Student: The target is a bacterial hemerythrin-like domain-containing protein: MLGGMAGPFDILHHQHRELEELLERLASESDTEEMTHGQEALARLLRLHSRLEERCVQPLLTRVEGRARAREEAEDHLTLRELMEELQELTPRGVEWQARLFTLEDQVVAHVQATEHGVLPRLSASLDADELEELGHDLALTYEELLDRSQHPPAPGRGALLEPLHWDA

The starting design is a 67-residue minibinder: MLTLRERREQFLSEKGPELLRRRQAKLRRLDASGSGGASPRTRRRVARMIRFLERALRRYRRRRRRR

The predicted pose of the binder on its target:
């Protein structure tokens, strides 16, 4: 199937599907080691996805719809970050962990809906063809940069003790 | 065995109401302590859980009534 050069937002759509799949798997997983790996994968993808949207989408949203609207969308990323950090602090499968997982799932679903059915269509309607092509290139290049940093993180110890290095970089 | 929706519904039916009550009580205690008692992050965490539970329990109860 031809998925490589579809629309400019294909990377974001793909990441949304991956987020949904990781949440589904984590909610149904019973093995402790697999749950730990799943949480780490989810945290990594959320961070990469949030950074990608912050660097490539948020500036255009600010231009198209103004700072107030862009700040509302940026608050989604803060909420997702806090929920992911909270989930990682909890004992898997416990009551509080499950409550936090379902809260995170709810927020991810809301974010995906707002992005795919709100933000991205508005950008498509507001940007001309050259701007959309440029955005697609920016997304692809930034995605590769962020993916590379995720797989080859800076030396240990950067970002001080007691903080999750992956989320703050 | 159970789908994600079924797992969420089971959780809400078994644990949701009591967890909501506990979180509402905690929020009242945090608000009674004033600005010097708890971090803003702690308050946000509690409030967010309350909003989720309220919304989720409403949806769950509506779905059960339609059955």
């Amino acid at each position: 199937m031809l998925g490589g050069m579809a629309g400019p937002f294909d990377i974001l759509h793909h990441q949304h599907r991956e987020l949904e799949e990781l949440l589904e798997r984590l909610a149904s997983e019973s093995d402790t080691e697999e749950m730990t790996h799943g949480q780490e994968a989810l945290a990594r993808l959320l961070r990469l996805h949030s950074r990608l949207e912050e660097r490539c989408v948020q500036p255009l949203l600010t231009r198209v719809e103004g700072r107030a609207r862009a700040r509302e969308e940026a608050e989604d990323h803060l909420t997702l970050r806090e929920l992911m950090e909270e989930l990682q602090e909890l004992t898997p499968r416990g009551v509080e962990w499950q409550a936090r997982l379902f809260t995170l799932e709810d927020q991810v679903v809301a974010h995906v809906q707002a992005t795919e059915h709100g933000v991205l269509p508005r950008l498509s309607a507001s940007l001309d063809a050259d701007e959309l092509e440029e955005l697609g290139h920016d997304l692809a290049l930034t995605y590769e940069e962020l993916l590379d940093r995720s797989q080859h993180p800076p030396a240990p110890g950067r970002g001080a003790l007691l903080e999750p290095l992956h989320w703050d970089a | 065995m159970l789908t994600l929706r079924e797992r969420r519904e089971q959780f809400l039916s078994e644990k949701g109401p009591e967890l909501l009550r506990r979180r509402q009580a905690k929020l009242r205690r945090l608000d009674a302590s004033g600005s010097g008692g708890a971090s803003p992050r702690t308050r946000r965490r509690v409030a967010r859980m309350i909003r989720f539970l309220e919304r989720a329990l409403r949806r769950y109860r509506r779905r059960r009534r339609r059955r």

What is the site like?

Tutor: It is a helical surface where the target's nonpolar Ala27, Leu83, Val95, Ala99 and Phe102 lie among acidic residues such as Glu24, Glu82, Glu86, Glu96, Glu105 and Asp106. All complexes here are modelled, and their binding outcomes are predicted rather than measured. The starting design cannot be placed reliably on the target.

Student: Does binding rise after changing the binder's Arg8 to Lys?

Tutor: Yes, predicted binding rises, making this the current lead. The binder now has a defined pose, with Lys8 in helix 1 lying against target Phe102 and forming salt bridges to Glu105 and Asp106. Lysine's hydrocarbon stem and charged tip seem to suit an aromatic ring bordered by acids. Arginine is positive too, so shape probably matters.

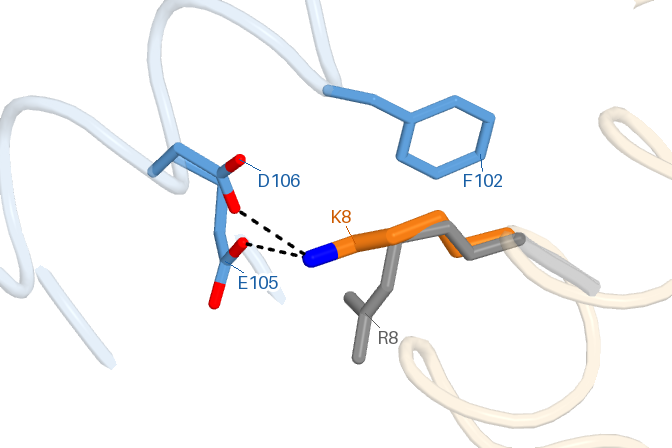
Arg8 to Lys, with the old side chain gray, the new one orange, and target Phe102, Glu105 and Asp106 blue. Here and below, any dashes link polar atoms that lie close in one sampled model; a bond that most other predictions lack is treated as absent in the text.

Student: True or false: relative to the current lead, Lys8 to Phe would favor binding.

Tutor: False; it is predicted to disfavor binding heavily, so Lys8 stays. The pose becomes uncertain. A phenyl ring cannot replace the salt bridges to target Glu105 and Asp106, which likely contributes.

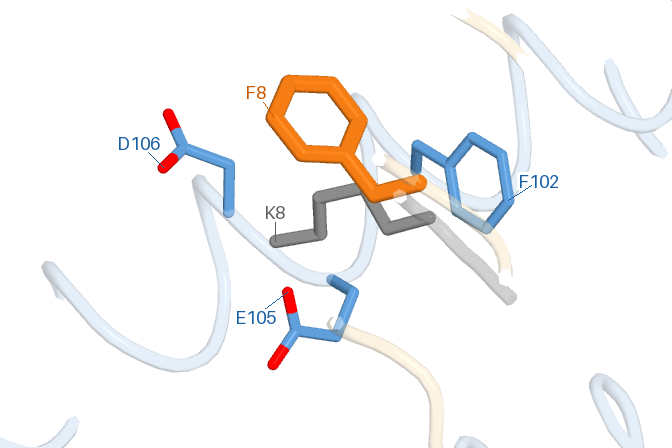
Lys8 to Phe, with target Phe102, Glu105 and Asp106.

Student: What's the verdict on Arg7 to Trp with Lys15 to Glu?

Tutor: Neutral. Predicted binding is about the same, and neither is kept. In helix 1, Arg7 touches target Ala27 and Ser28 and hydrogen bonds to the Ala27 backbone. Trp7 lies against target Ala27, Trp97, Gln98, Leu101 and Phe102, hydrogen bonding to Gln98. Meanwhile, Glu15 only grazes target Val95, where Lys15 rests. A gain and a loss might cancel, but this design cannot separate them.

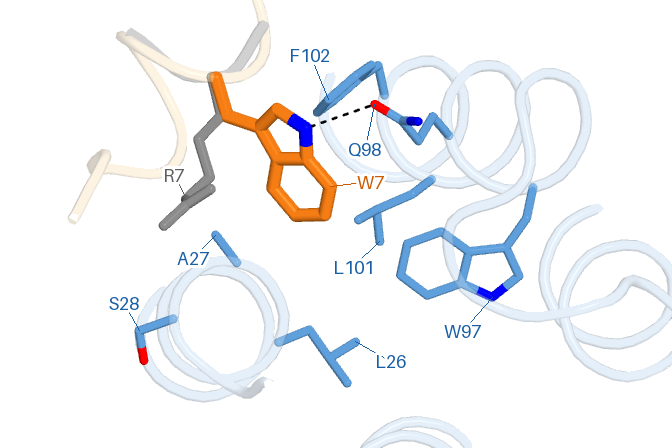
Arg7 to Trp, with target Ala27, Ser28, Trp97, Gln98, Leu101 and Phe102.

Student: Arg7 to Phe on its own: good idea or bad idea for binding?

Tutor: Bad idea; predicted binding drops, and the current lead stands. No reliable pose emerges. Losing arginine's hydrogen bond to the target's Ala27 backbone may matter in this particular sequence.

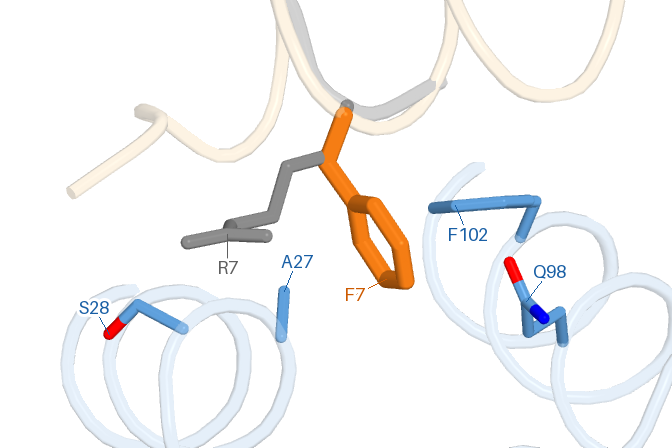
Arg7 to Phe, with target Ala27, Ser28, Gln98 and Phe102.

Student: Does binding rise after Arg7 to Gln and Phe11 to Leu?

Tutor: No, it is predicted to fall sharply, and both are discarded. The binder has no dependable placement. In the current lead, Phe11 of helix 1 covers target Val95, Gln98, Ala99 and Phe102. Leucine may fill that patch less well, but the loss of Arg7 could also be responsible.

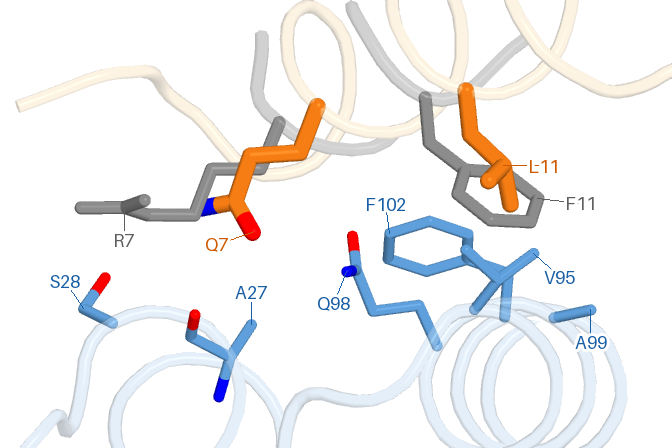
Phe11 to Leu and Arg7 to Gln, with target Ala27, Ser28, Val95, Gln98, Ala99 and Phe102.

Student: True or false: Leu4 to Met, Arg45 to Lys and Arg48 to Thr together would favor binding.

Tutor: False; computed binding is essentially unaffected, so the current lead stays. In helix 1, Met4 adds contact with target Phe102 but lacks Leu4's backbone hydrogen bond to Glu24. Binder Arg7 gains a salt bridge to that glutamate and touches target Phe102. In helix 2, Lys45 preserves the bridge to target Glu86, while Thr48 still touches Leu83 but gives up Thr79 and the bridges to Glu82 and Glu86. These effects may offset each other.

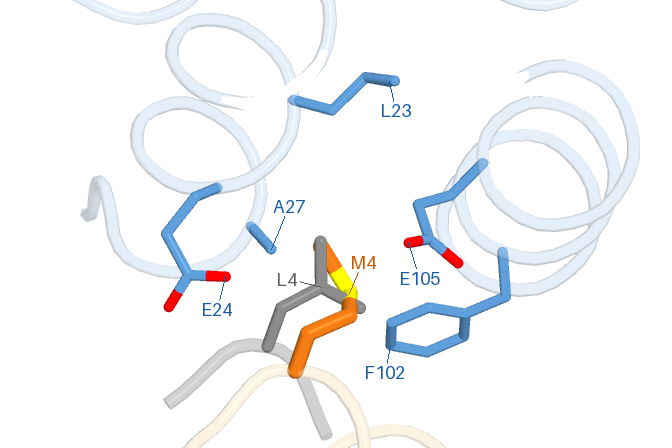
Leu4 to Met, with target Leu23, Glu24, Ala27, Phe102 and Glu105.

Student: What's the verdict on Thr3 to Asn, Phe11 to Met and Arg48 to Tyr?

Tutor: Unfavorable, with far weaker predicted binding and no trustworthy pose. None is kept. Thr3, in a loop, only brushes target Glu24. Likelier causes are losing Phe11's ring against target Phe102, or Arg48's charge beside target Glu82 and Glu86, though neither is isolated here.

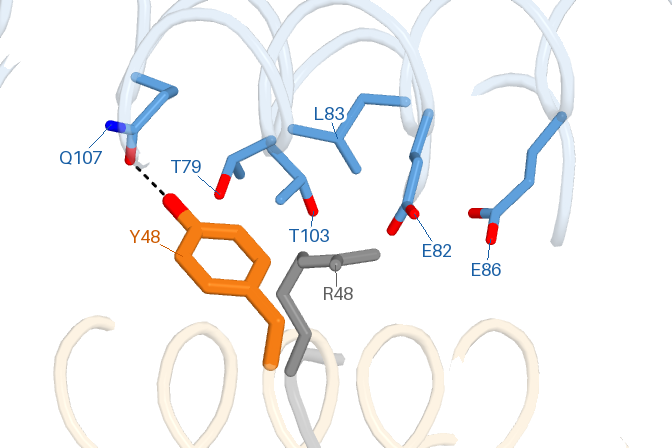
Arg48 to Tyr, with target Thr79, Glu82, Leu83, Glu86, Thr103 and Gln107.

Student: Leu4 to Met with Arg62 to Ala: good idea or bad idea?

Tutor: Good idea; predicted affinity rises, and this becomes the current lead. Like leucine, Met4 touches target Leu23, Glu24, Ala27 and Glu105. It loses the backbone hydrogen bond but reaches target Phe102, as binder Arg7 now does. Position 62 in helix 2 makes no lasting contact either way. Methionine's flexible reach is a plausible explanation, though Ala62 could contribute indirectly.

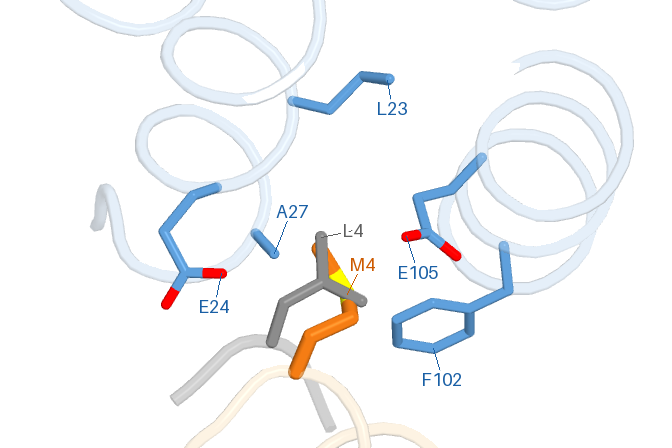
Leu4 to Met, with target Leu23, Glu24, Ala27, Phe102 and Glu105.

Student: Does binding rise after Arg7 to Lys, Arg23 to Tyr and Arg41 to Val?

Tutor: Yes, modelled binding rises, and all three carry forward. Lys7 retains the salt bridge to target Glu24 and contact with Ala27 and Phe102, and hydrogen bonds to Ser28. Tyr23 in helix 1 rests against target Glu96 in place of a salt bridge, and hydrogen bonds to Arg100. Val41 in helix 2 loses the bridge to target Glu85. The credit cannot be divided, but some salt bridges are apparently expendable.

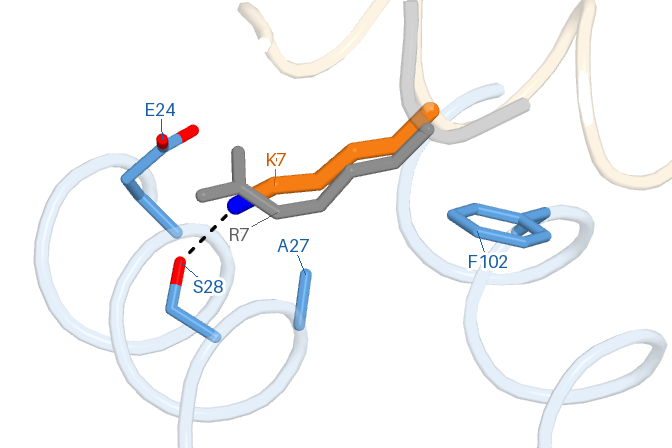
Arg7 to Lys, with target Glu24, Ala27, Ser28 and Phe102.

Student: True or false: Met4 to Trp would favor binding.

Tutor: False; it is expected to disfavor binding, so Met4 remains. In the current lead, methionine touches target Ala27, Phe102 and Glu105, and tryptophan adds Leu23, Glu24 and Leu101. Those contacts don't explain the decline, though the rigid, bulky ring may fit awkwardly.

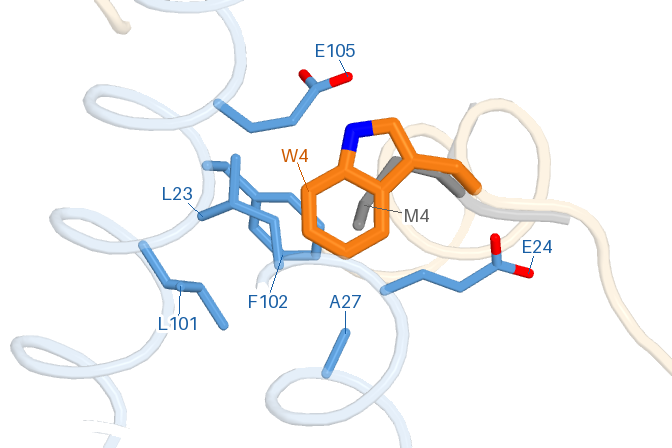
Met4 to Trp, with target Leu23, Glu24, Ala27, Leu101, Phe102 and Glu105.

Student: What's the verdict on Lys8 to His?

Tutor: Unfavorable, with much weaker computed binding, so Lys8 stays. The binder loses its defined pose. Histidine is shorter and mostly uncharged, so it probably cannot span target Phe102 and pair with Glu105 and Asp106. Lysine outperforms arginine, phenylalanine and histidine here, suggesting that both charge and geometry count.

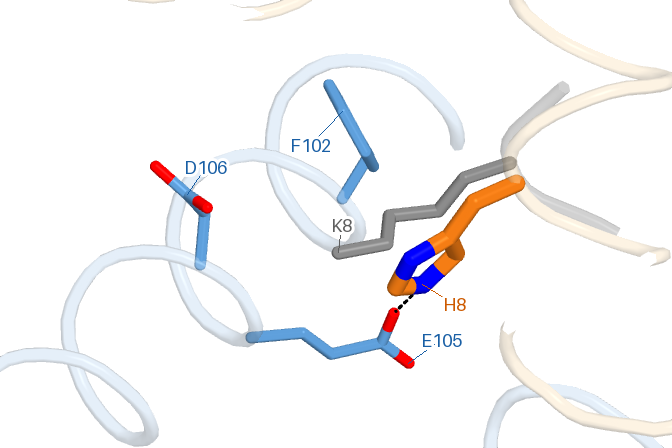
Lys8 to His, with target Phe102, Glu105 and Asp106.

Student: Arg48 to Tyr alone: good idea or bad idea?

Tutor: Bad idea; modelled binding drops, and Arg48 is retained. Tyrosine keeps contact with target Leu83, adds Thr103 and hydrogen bonds to Gln107, but forfeits the salt bridges to Glu82 and Glu86. A positive side chain seems better suited to this acidic patch.

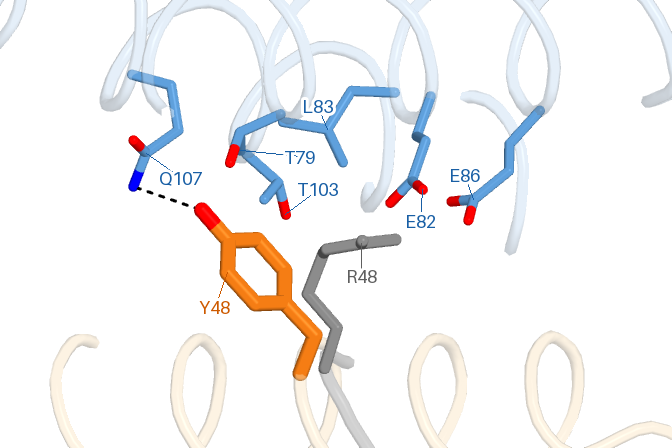
Arg48 to Tyr, with target Glu82, Leu83, Glu86, Thr103 and Gln107.

Student: Does binding rise after Lys15 to His?

Tutor: Yes, it is predicted to rise, and His15 joins the current lead. Both side chains rest on target Val95, so the local contact explains little. Over in helix 2, Arg45 gains a salt bridge to target Glu85, Arg48 meets target Thr79, and Met49 meets target Thr103. The whole binder may sit more snugly.

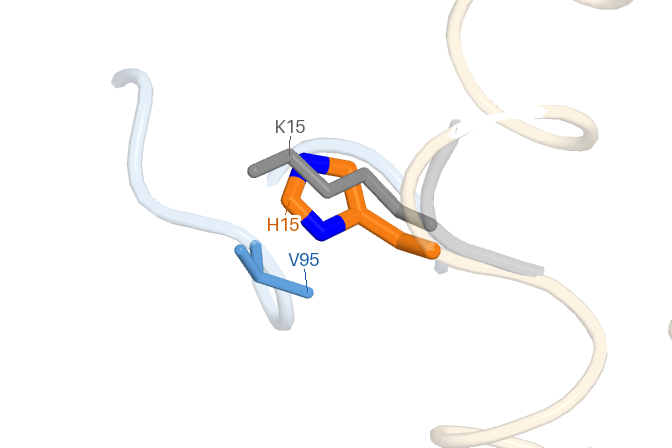
Lys15 to His, with target Val95.

Student: True or false: Thr42 to Glu would favor binding.

Tutor: False; predicted binding hardly moves, and Thr42 stays. Neither residue at this helix 2 position consistently touches the target. Binder Arg45 loses its bridge to target Glu85, apparently at little cost.

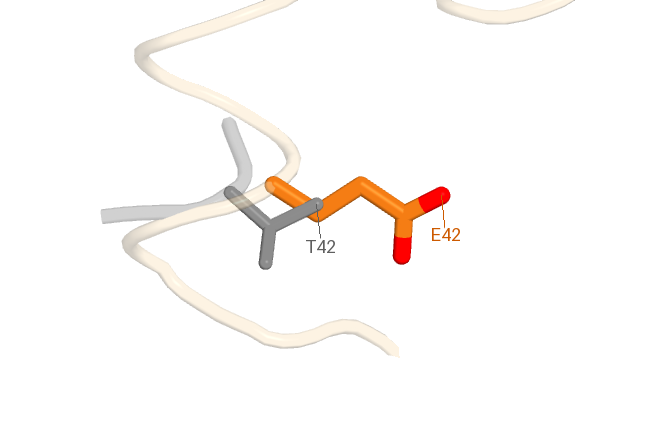
Thr42 to Glu, with no target residue near enough to draw.

Student: What's the verdict on Arg22 to Lys, Arg45 to Lys and Leu53 to Phe?

Tutor: Favorable: predicted binding improves, and all three enter the current lead. In helix 1, Lys22 forms a salt bridge with target Glu96, which Arg22 only skims, and binder Tyr23 settles against that glutamate. In helix 2, Phe53 reaches target Ala99, whereas leucine has no stable contact. Lys45 lies against target Glu82 and Glu86 without arginine's bridges to Glu85, Glu86 and Glu89, and binder Arg48 also loses its Glu86 bridge. The gains seem to outweigh the losses, but no substitution can claim sole credit.

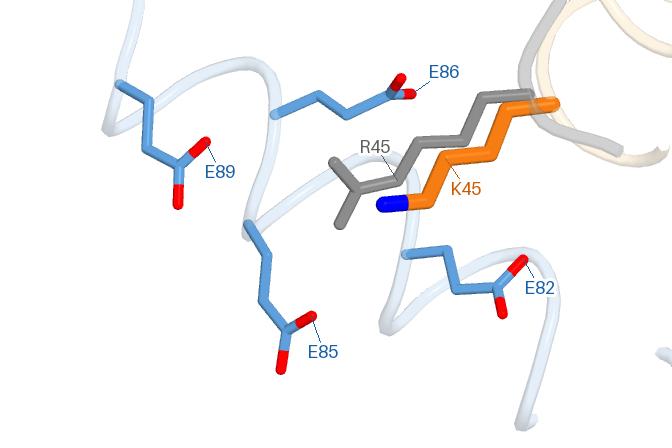
Arg45 to Lys, with target Glu82, Glu85, Glu86 and Glu89.

Student: Leu30 to Ile: good idea or bad idea?

Tutor: Neither, really. Computed binding holds steady, and Leu30 stays. This swaps similar nonpolar residues at a helix 1 position where neither engages the target persistently.

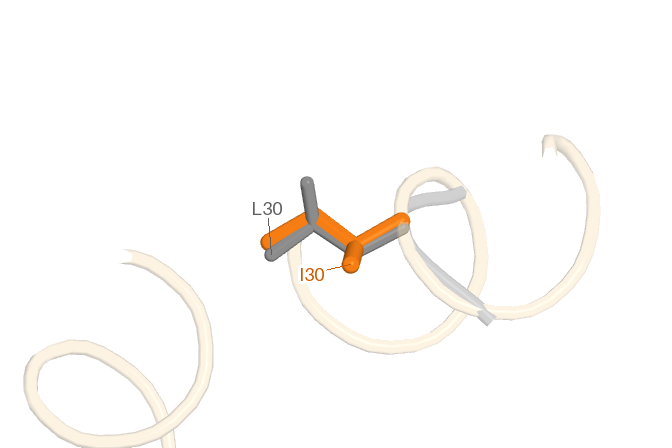
Leu30 to Ile, with no target residue near enough to draw.

Student: Does binding rise after Leu19 to Trp, Tyr23 to Arg and Phe52 to Leu?

Tutor: No, predicted binding falls steeply, and none is adopted. Trp19 in helix 1 extends from target Val95 to Glu96 and Ala99, while Arg23 trades hydrogen bonds with target Glu96 and Arg100 for a Glu96 salt bridge. In helix 2, Phe52 covers target Phe102, Thr103 and Asp106, whereas Leu52 touches Leu83 and Thr103. Binder Lys7 also shifts, losing its links to target Glu24, Ser28 and Phe102. Uncovering that ring may be costly, but any of the substitutions could contribute.

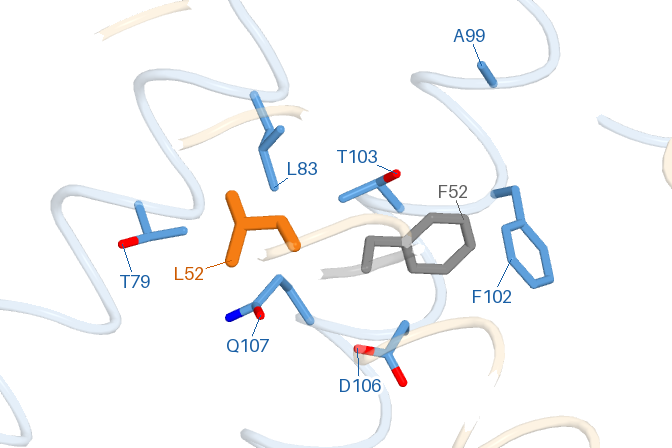
Phe52 to Leu, with target Leu83, Phe102, Thr103 and Asp106 among the residues drawn.

Student: True or false: Lys7 to Phe would favor binding.

Tutor: False; binding is expected to stay about level, so Lys7 remains. Phe7 lies against target Ala27, Ser28 and Phe102 without lysine's Glu24 salt bridge or Ser28 hydrogen bond. Binder Met4 gains contact with target Leu23, and binder Lys45 bridges to target Glu86. Phenylalanine here hurts the earlier design, so perhaps the rest of this interface now compensates.

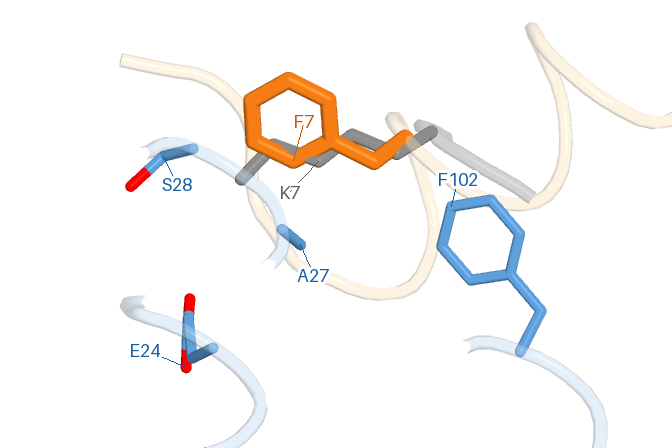
Lys7 to Phe, with target Glu24, Ala27, Ser28 and Phe102.

Student: What's the verdict on Met1 to Gly, Arg5 to Gln and Glu9 to Asp?

Tutor: Neutral. Modelled binding is practically unchanged, and the current lead stands. Position 1 in a loop and positions 5 and 9 in helix 1 have no sustained target contact before or after, which probably explains their tolerance.

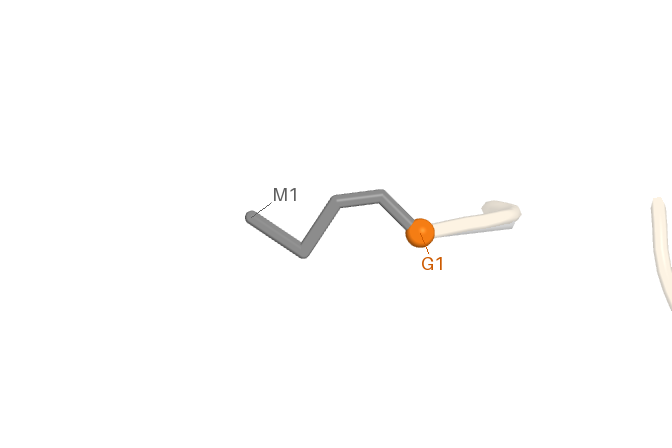
Met1 to Gly, with no target residue near enough to draw.

Student: Which design comes out best overall?

Tutor: The one carrying Leu4 to Met, Arg7 to Lys, Arg8 to Lys, Lys15 to His, Arg22 to Lys, Arg23 to Tyr, Arg41 to Val, Arg45 to Lys, Leu53 to Phe and Arg62 to Ala. It is predicted to bind far better than the start, with a confidently modelled interface.

Its sequence is: MLTMREKKEQFLSEHGPELLRKYQAKLRRLDASGSGGASPVTRRKVARMIRFFERALRRYRARRRRR

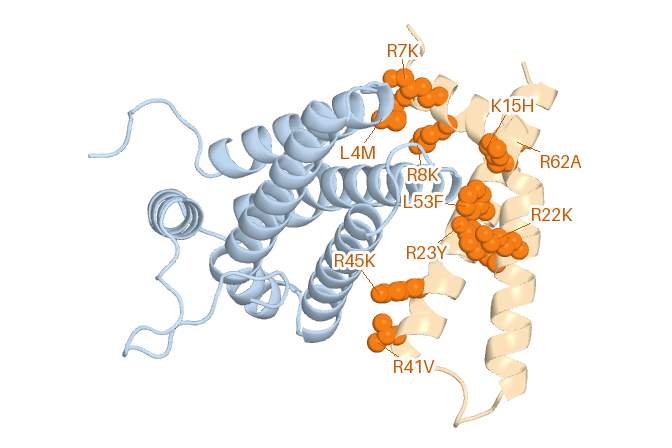
The whole final complex, with the target pale blue, the binder pale orange, and side chains that differ from the start as orange spheres.

Student: So what does this target want from a binder?

Tutor: The predictions favor surrounding target Phe102, using binder Met4, Lys7, Lys8, Phe11 and Phe52, while pairing with nearby acids. The clearest preference is lysine at position 8, reaching target Glu105 and Asp106. Flexible methionine suits position 4, while position 7 depends on context. Aromatic rings at 11 and 52 look worth keeping, although that evidence comes from combined substitutions.

Around that core, they favor His15 and Leu19 against target Val95, Met49 and Phe53 against target Ala99, and Lys22 and Tyr23 beside target Glu96. Helix 2 supplies positive charge, with Arg44 and Arg48 pairing with target Glu82, and Arg59 with target Asp106. Of these, only His15 and Arg48 are supported by single substitutions.

The predictions argue against replacing Lys8, placing tryptophan at 4 or tyrosine at 48, and assuming that extra contacts alone mean tighter binding.